User: The target is a phage ABA sandwich domain-containing protein from Thermococcaceae: MNELFEKIREEFGIEIKGKKDMTNAWKLVEMLEEKGWVVYIITAKGRKQVDAWHPNFGSLFAQFGENPDFGSVLEGICNVALLVRELEKHGKV

The starting binder is a nanobody, numbered sequentially along its chain: QVQLVESGGGLVQAGGSLRLSCAASGYTDGILYMGWFRQAPGKEREGVAAMFIRLGLTLYADSVKGRFTISRDKGKNTVYLQMDSLKPEDTATYYCAAIVYGESGRVENQWGQGTQVTVSS

This is the structural model for those sequences.
Amino acid sequence: MNELFEKIREEFGIEIKGKKDMTNAWKLVEMLEEKGWVVYIITAKGRKQVDAWHPNFGSLFAQFGENPDFGSVLEGICNVALLVRELEKHGKV
Amino acid sequence: QVQLVESGGGLVQAGGSLRLSCAASGYTDGILYMGWFRQAPGKEREGVAAMFIRLGLTLYADSVKGRFTISRDKGKNTVYLQMDSLKPEDTATYYCAAIVYGESGRVENQWGQGTQVTVSS
């Protein structure tokens, strides 16, 4: 388990079993939706992008470097979920 | 408001090293995430390395793993990018960026003005 997935398990109780485990990563998307976030996913040649928007808080985004495979969307979902958790821990969500 | 100022860019031979610094000032208590992005001419801006401030988790683009290291000076709001084993492909303007929970109650994305890194062969 890499450090990103370890933090997801610690913060959300969701165990992502590998870089292709979109089933468990999608649970993070559903959780974000339940909290009022709109999740935007772009997957195109040479571009993977995951953003979240909330009417009260604005936009959060995770940007991937040169990760061209499907696992970079999964990492983007994880990053945005952690950013939402950081915002919640700051006492404003 | 948060202001970000980069320094440390320059011209270096392939295989060499540079250390970039990003000093944050102003309302720094709201900073959630800091990182480095780069943009080469004719290309889209891309993420290089980032750090979640509370968690201490660091993230790297695959193209820089093992060569670049992001770190933070405890007690100061300064983030560093140590760049080793530089390649001509690393030539770009490097921007520091932060995701900040502002006093307004909204998340704001702050960017520095950029510092040029040029790696010659």

How does it sit?

Expert: Its CDR1 and CDR2 lie against the target helix running from Asn79 to His90, with binder Leu57 reaching another helix near the target's N-terminus. CDR3 covers the strand and loop around target Phe57 to Phe61. All structures and binding effects here are computed, not measured, and may be mistaken.

User: What happens with D29N+Y101N+G105L+V107R?

Expert: Binder Asp29 makes a backbone hydrogen bond to target His90, and Tyr101 rests on Phe57, Leu87 and His90. Gly105 grazes Asn56 and Phe57, while Val107 pairs backbones with Phe57 and contacts Leu60 and Leu87. The mutant ranks far worse than the start, with no reliable pose. Putting polar or charged groups on this hydrophobic patch may be costly.

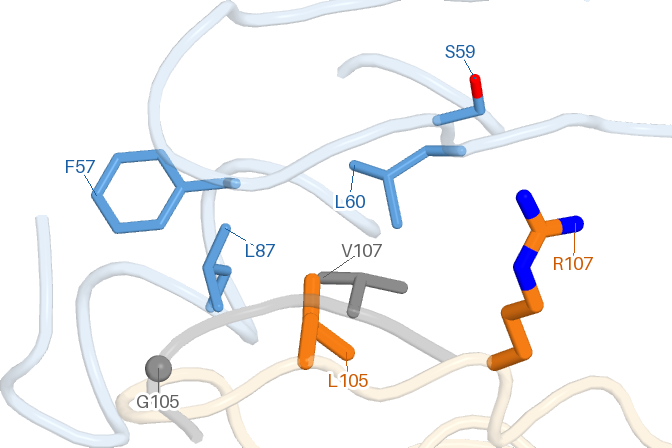
V107R and G105L overlaid on the starting pose near target Phe57, Leu60 and Leu87, with old side chains gray, new ones orange and target residues blue. Throughout, dashed lines are the polar contacts of just the one model drawn; the discussion ignores those that don't recur across predictions.

User: And D29E+I99G?

Expert: Binder Asp29 bonds to target His90, and Ile99 leans on Leu83. Predicted affinity falls sharply, and the binder cannot be placed with confidence. Glycine probably leaves Leu83 poorly covered, though Glu29 may contribute.

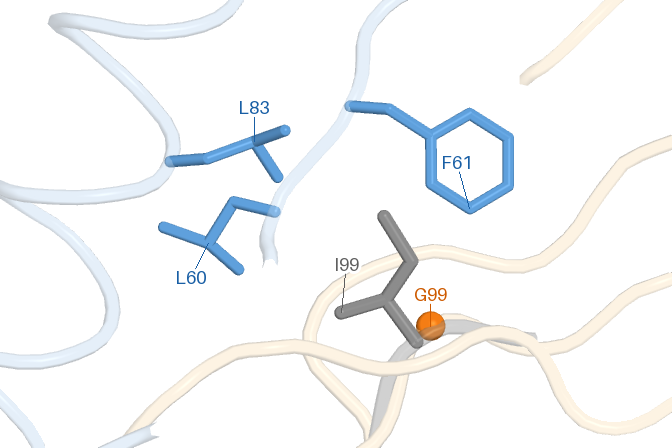
I99G overlaid on the starting pose near target Leu60, Phe61 and Leu83.

User: How about Y27Q+F52W+R54K+L59G?

Expert: Binder Phe52 sits on target Leu82 and Leu83, and Arg54 lies along Glu86 and Lys89. Tyr27 only brushes His90, as Leu59 does Asn79. The calculation strongly disfavors this mutant and finds no dependable pose. Disturbed CDR2 packing is plausible, but no single replacement can be blamed.

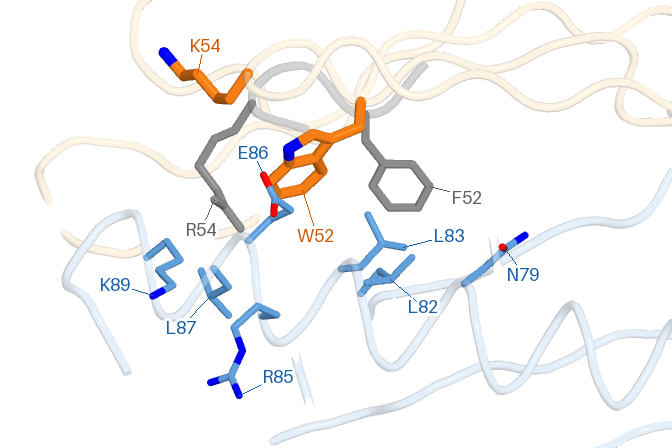
F52W and R54K overlaid on the starting pose near target Leu82, Leu83, Glu86 and Lys89.

User: What does F52W+L55M do?

Expert: Binder Phe52 covers target Leu82 and Leu83, and Leu55 touches Glu11, Leu82 and Glu86. It ranks worse. Trp52 reaches Asn79 and Glu86 and keeps Leu82 but loses Leu83, while Met55 trades Glu11 for Lys7. The larger ring may fit poorly over the two leucines.

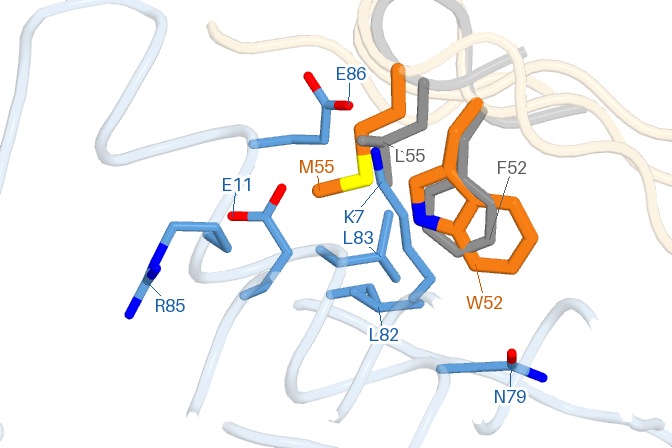
L55M and F52W near target Lys7, Leu82, Leu83 and Glu86.

User: What about D29N+Y101N by themselves?

Expert: Binder Asp29 and Tyr101 both meet target His90, and the tyrosine also covers Phe57 and Leu87. The result is a large predicted loss with no trustworthy pose, so this pair does harm even without G105L and V107R. Small, polar Asn101 is likely a poor partner for Leu87.

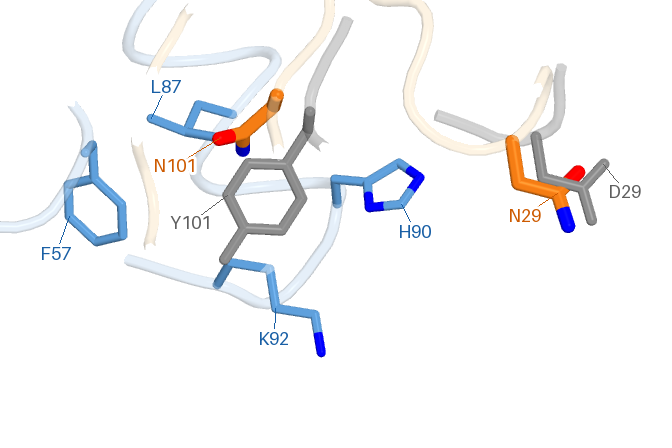
Y101N and D29N overlaid on the starting pose near target Phe57, Leu87 and His90.

User: And F52Y+R106F?

Expert: Binder Phe52 contacts target Leu82 and Leu83, while Arg106 hydrogen-bonds to the Pro55 backbone and lies on Phe57. The pair is computed to be highly unfavorable, and placement is uncertain. A hydroxyl beside the leucines could be responsible, as could the changed chemistry at 106.

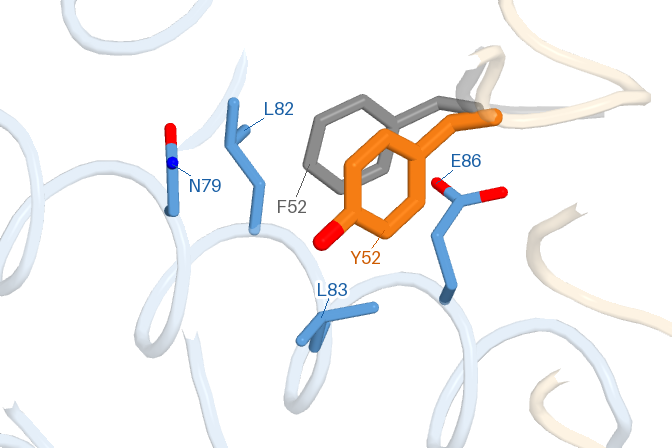
F52Y overlaid on the starting pose near target Asn79, Leu82 and Leu83.

User: How does Y33F+L55K fare?

Expert: Binder Tyr33 touches target Leu83, and Leu55 sits among Glu11, Leu82 and Glu86. It ranks far worse, without a credible pose. Despite the nearby glutamates, lysine's charge may be unwelcome over Leu82, and position 33 also loses its polar tip.

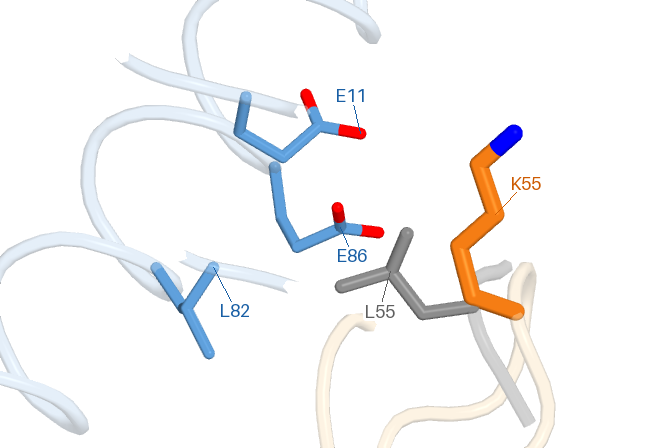
L55K overlaid on the starting pose near target Glu11, Leu82 and Glu86.

User: And Y33R+L55M?

Expert: Again the old contacts are binder Tyr33 with target Leu83, and Leu55 with Glu11, Leu82 and Glu86. Predicted affinity rises, making this the best design so far, and both replacements carry forward. Arg33 keeps Leu83 and hydrogen-bonds to Asn79 and the Ala62 backbone. Met55 contacts Lys7, Leu82, Arg85 and Glu86, with a backbone hydrogen bond to the last, though binder Leu32 loses His90.

Arginine can cover a leucine with its stem while its tip reaches polar partners, and flexible methionine can settle between helices. Both may help, but L55M also appears in the worse mutant with F52W, and neither is tested alone.

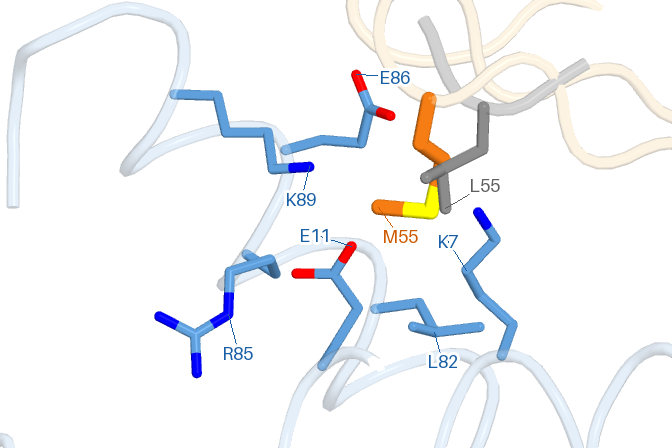
L55M near target Lys7, Leu82, Arg85 and Glu86.

User: What does adding M34I+Y101L+R106H+N109I do?

Expert: Binder Met34 has no stable target contact. Tyr101 covers target Phe57, Leu87 and His90, Arg106 meets Pro55 and Phe57, and Asn109 now touches Phe64. The calculation favors this mutant, so it becomes the best design so far and all four are kept.

Leu101 retains Leu87 and His90, His106 keeps Phe57 without the Pro55 bond, and Ile109 contacts both Phe61 and Phe64. Ile34 stays off the interface, while binder Arg54 gains packing against Glu86. Isoleucine plausibly suits two aromatic rings better than asparagine does, but the credit belongs to the set.

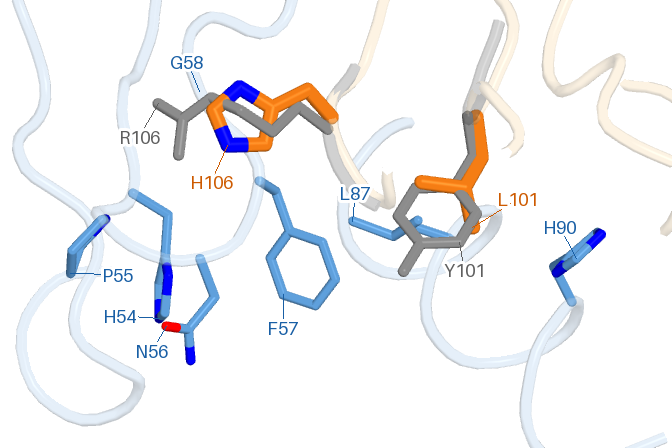
R106H and Y101L near target Pro55, Phe57, Leu87 and His90.

User: What about F52Y+G105E+V107S+E108N?

Expert: Binder Phe52 now spans target Leu82, Leu83 and Glu86, and Val107 pairs with the Phe57 backbone and touches Leu60. Gly105 skims Asn56 and Phe57, and Glu108 skims Phe61. Against the best design so far, predicted affinity falls steeply. Tyr52 keeps both leucines and bonds to Asn79, but Ser107 loses the pairing and Leu60, and His106 leaves Phe57. Glu105 and Asn108 make no lasting contact. CDR3 appears to loosen from the strand.

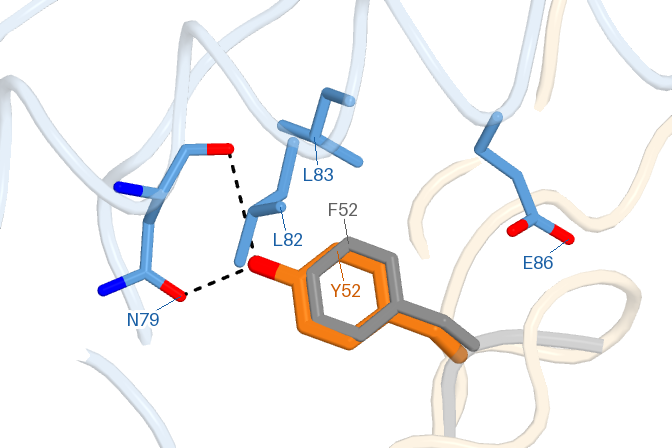
F52Y near target Asn79, Leu82, Leu83 and Glu86.

User: And M55S+L57S?

Expert: Binder Met55 lies against target Lys7, Leu82, Arg85, Glu86 and Lys89, and Leu57 against Glu3, Leu4 and Lys7. This is a large predicted loss, with no convincing pose. Serines are probably too short and polar to bridge the two helices.

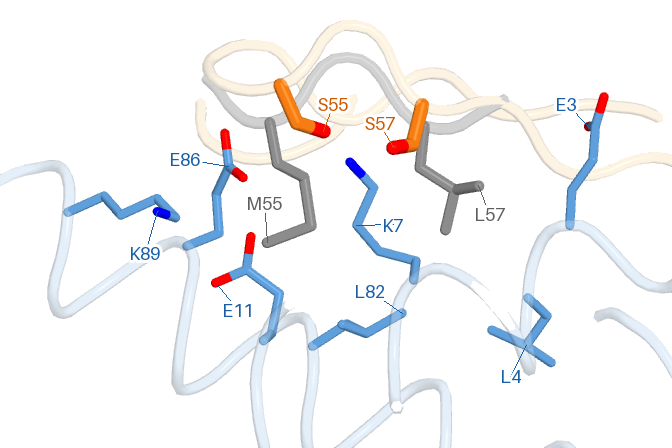
M55S and L57S overlaid on the earlier pose near target Leu4, Lys7, Leu82 and Glu86.

User: How about R33Y+M55V?

Expert: In the best design so far, binder Arg33 forms a salt bridge with target Asp69, bonds to Asn79 and touches Leu83, while Met55 spans both helices. The mutant is strongly disfavored by the calculation, and its pose is unresolved. Tyrosine cannot make that salt bridge, and valine likely lacks methionine's reach.

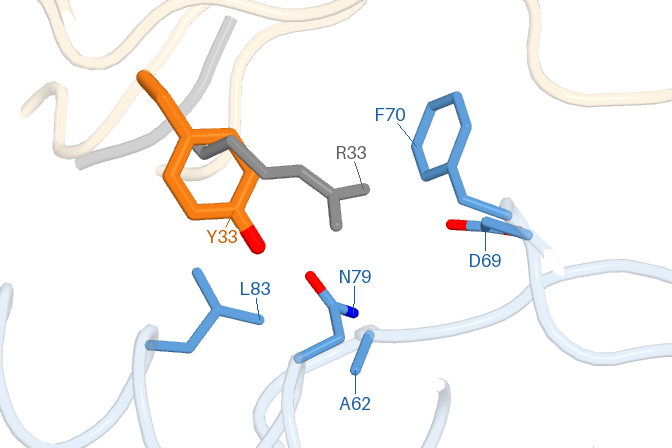
R33Y overlaid on the earlier pose near target Asp69, Asn79 and Leu83.

User: What happens with L32P+R54H+M55S+H106T?

Expert: Binder Leu32 contacts target Glu86 and Leu87. Arg54 lies along Glu86, Lys89 and His90 and, like neighboring Met55, makes a backbone hydrogen bond to Glu86. His106 rests on Phe57. It ranks far worse, and no pose is secure. Shorter side chains could weaken the hold around Glu86, and proline may distort CDR1.

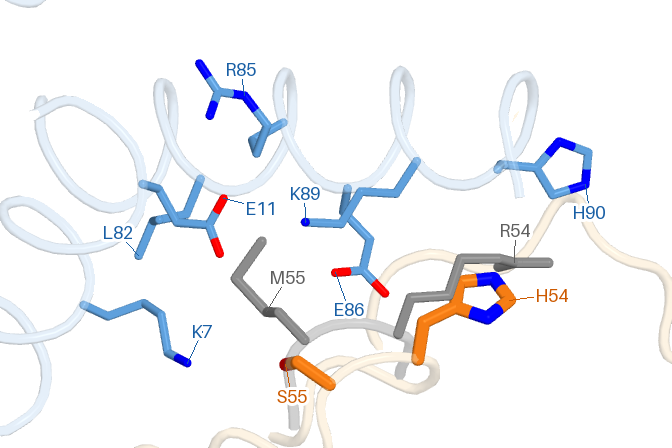
M55S and R54H overlaid on the earlier pose near target Leu82, Glu86, Lys89 and His90.

User: And G30S+L57G+H106K+I109N?

Expert: Binder Gly30 grazes target His90, Leu57 covers Glu3, Leu4 and Lys7, His106 touches Phe57, and Ile109 meets Phe61 and Phe64. The combination is computed to be very unfavorable. Lys106 keeps Phe57 and bonds to the Pro55 backbone, and binder Thr58 bonds to Glu3. But Gly57 only brushes Lys7, Asn109 only Phe61, and Ser30 only His90. Two new hydrogen bonds apparently cannot repay the lost hydrophobic packing.

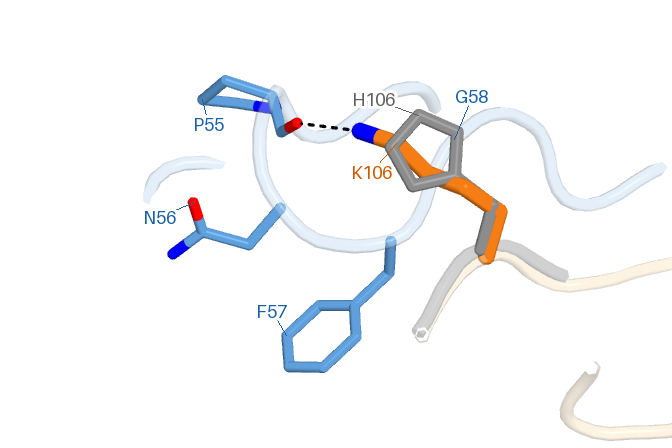
H106K near target Pro55, Asn56 and Phe57.

User: What does L57Q+V107I do?

Expert: Binder Leu57 sits on target Glu3, Leu4 and Lys7, and Val107 pairs with Phe57 and contacts Leu60. Predicted affinity falls a long way. Ile107 preserves those contacts and adds packing on Phe57, whereas Gln57 retains only Lys7 and binder Leu59 loses Leu4. Uncovering Leu4 seems the likelier cause.

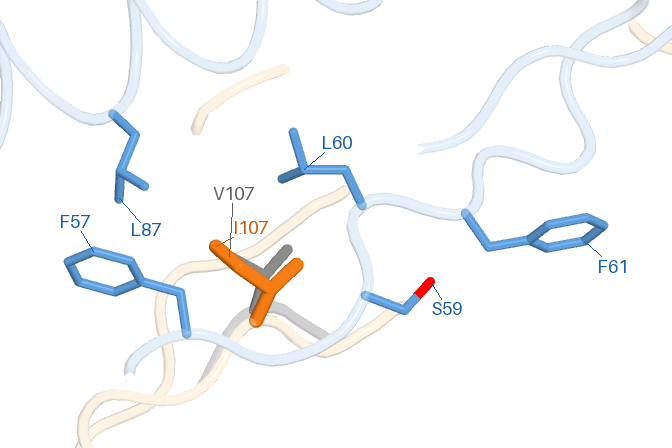
V107I near target Phe57, Leu60 and Leu87.

User: How about F52L+I99Y?

Expert: Binder Phe52 and Ile99 share target Leu83, with Phe52 also on Leu82 and Glu86. The mutant ranks far worse. Leu52 keeps only Leu82, Tyr99 still touches Leu83, and the binder loses Arg33's bond to Asn79 and Leu59's contact with Leu4. The fit around Leu83 seems sensitive to shape as well as hydrophobicity.

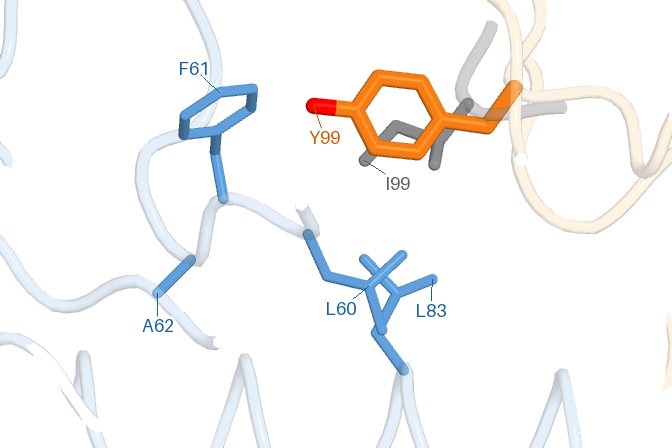
I99Y near target Leu60, Phe61 and Leu83.

User: And G30F+L57I?

Expert: Binder Gly30 hardly reaches target His90, while Leu57 contacts Glu3, Leu4 and Lys7. A large predicted loss follows. Phe30 settles on His90 and His106 gains Gly58, but Ile57 misses Leu4. Isoleucine's different branching may matter, or the loop may need glycine at 30. The contacts alone hardly explain so big a drop.

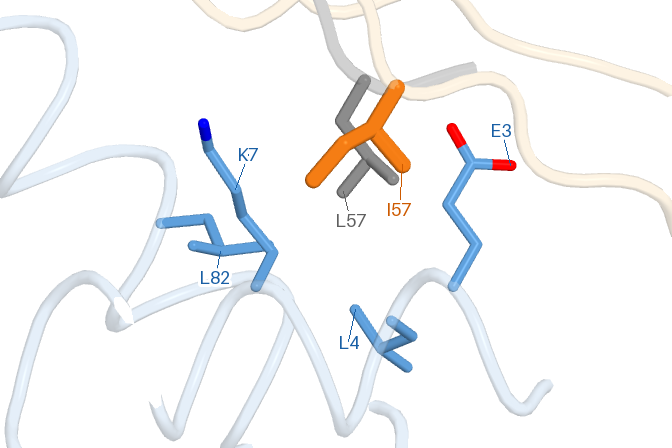
L57I near target Glu3, Leu4 and Lys7.

User: What about R54Y+M55L+L57G+I109N?

Expert: Binder Arg54 and Met55 hold target Glu86 and its neighbors, Leu57 covers the N-terminal helix, and Ile109 contacts Phe61 and Phe64. The calculation heavily disfavors it. The pose shifts, Tyr54 leaves Glu86, Leu55 leaves Leu82, and both backbone bonds to Glu86 disappear. Gly57 and Asn109 scarcely reach the target, Phe52 loses Leu83, and His106 loses Phe57. Arg33 gains a salt bridge with Glu86, which seemingly cannot offset so much lost packing.

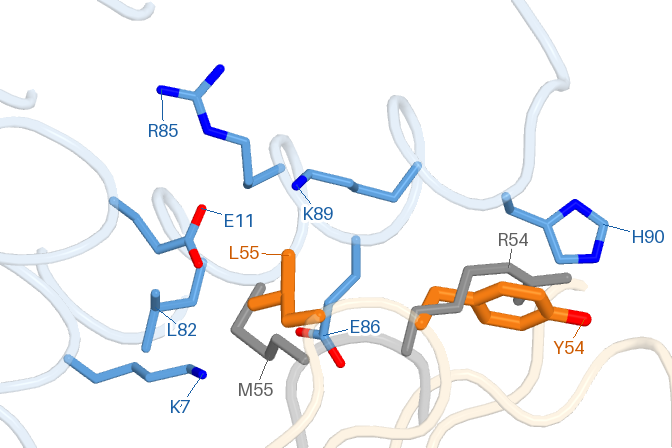
M55L and R54Y near target Leu82, Glu86, Lys89 and His90.

User: And L32F+R54A+I99F+E108K?

Expert: Binder Leu32 touches target Glu86 and Leu87, Arg54 lines Glu86, Lys89 and His90, Ile99 meets Leu83, and Glu108 grazes Phe61. Predicted affinity falls greatly, and the placement is unreliable. Two new rings may crowd the helix while alanine strips away Arg54's packing.

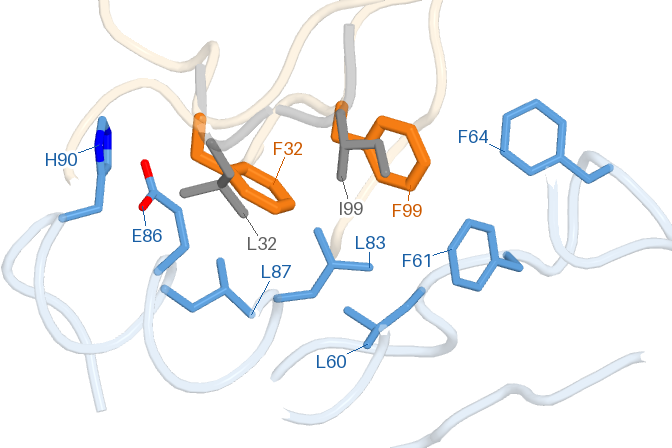
L32F and I99F overlaid on the earlier pose near target Leu83, Glu86 and Leu87.

User: Which design comes out best overall?

Expert: The one carrying Y33R+M34I+L55M+Y101L+R106H+N109I, which ranks far better than the start and has a confidently predicted interface: QVQLVESGGGLVQAGGSLRLSCAASGYTDGILRIGWFRQAPGKEREGVAAMFIRMGLTLYADSVKGRFTISRDKGKNTVYLQMDSLKPEDTATYYCAAIVLGESGHVEIQWGQGTQVTVSS

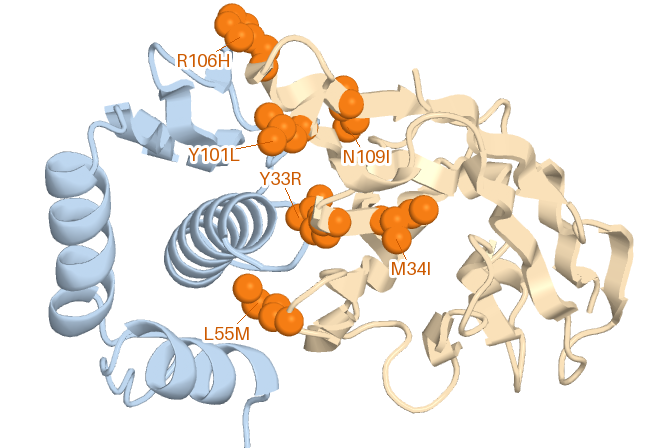
The whole final complex, with the target pale blue, the binder pale orange and side chains that differ from the start as orange spheres.

User: So what does this target want from a binder?

Expert: The predictions favor close hydrophobic cover of the target's Asn79 to His90 helix: binder Phe52 and Ile99 on Leu83, and Leu32 and Leu101 on Leu87. Long side chains suit its polar borders, with Arg33 reaching Asp69 and Asn79, and Arg54 and Met55 lying along Glu86. Binder Leu57 covers target Leu4. In CDR3, Val107 pairs with the Phe57 backbone, His106 rests on that residue, and hydrophobic Ile109 meets Phe61 and Phe64.

They disfavor mutants that shrink positions 55 or 57, swap Phe52 or Ile99 for other shapes, or put small polar residues at 101, 107 or 109. Every mutant combines replacements, so these preferences are inferences, but the calculation repeatedly argues against trading snug packing for an extra hydrogen bond or salt bridge.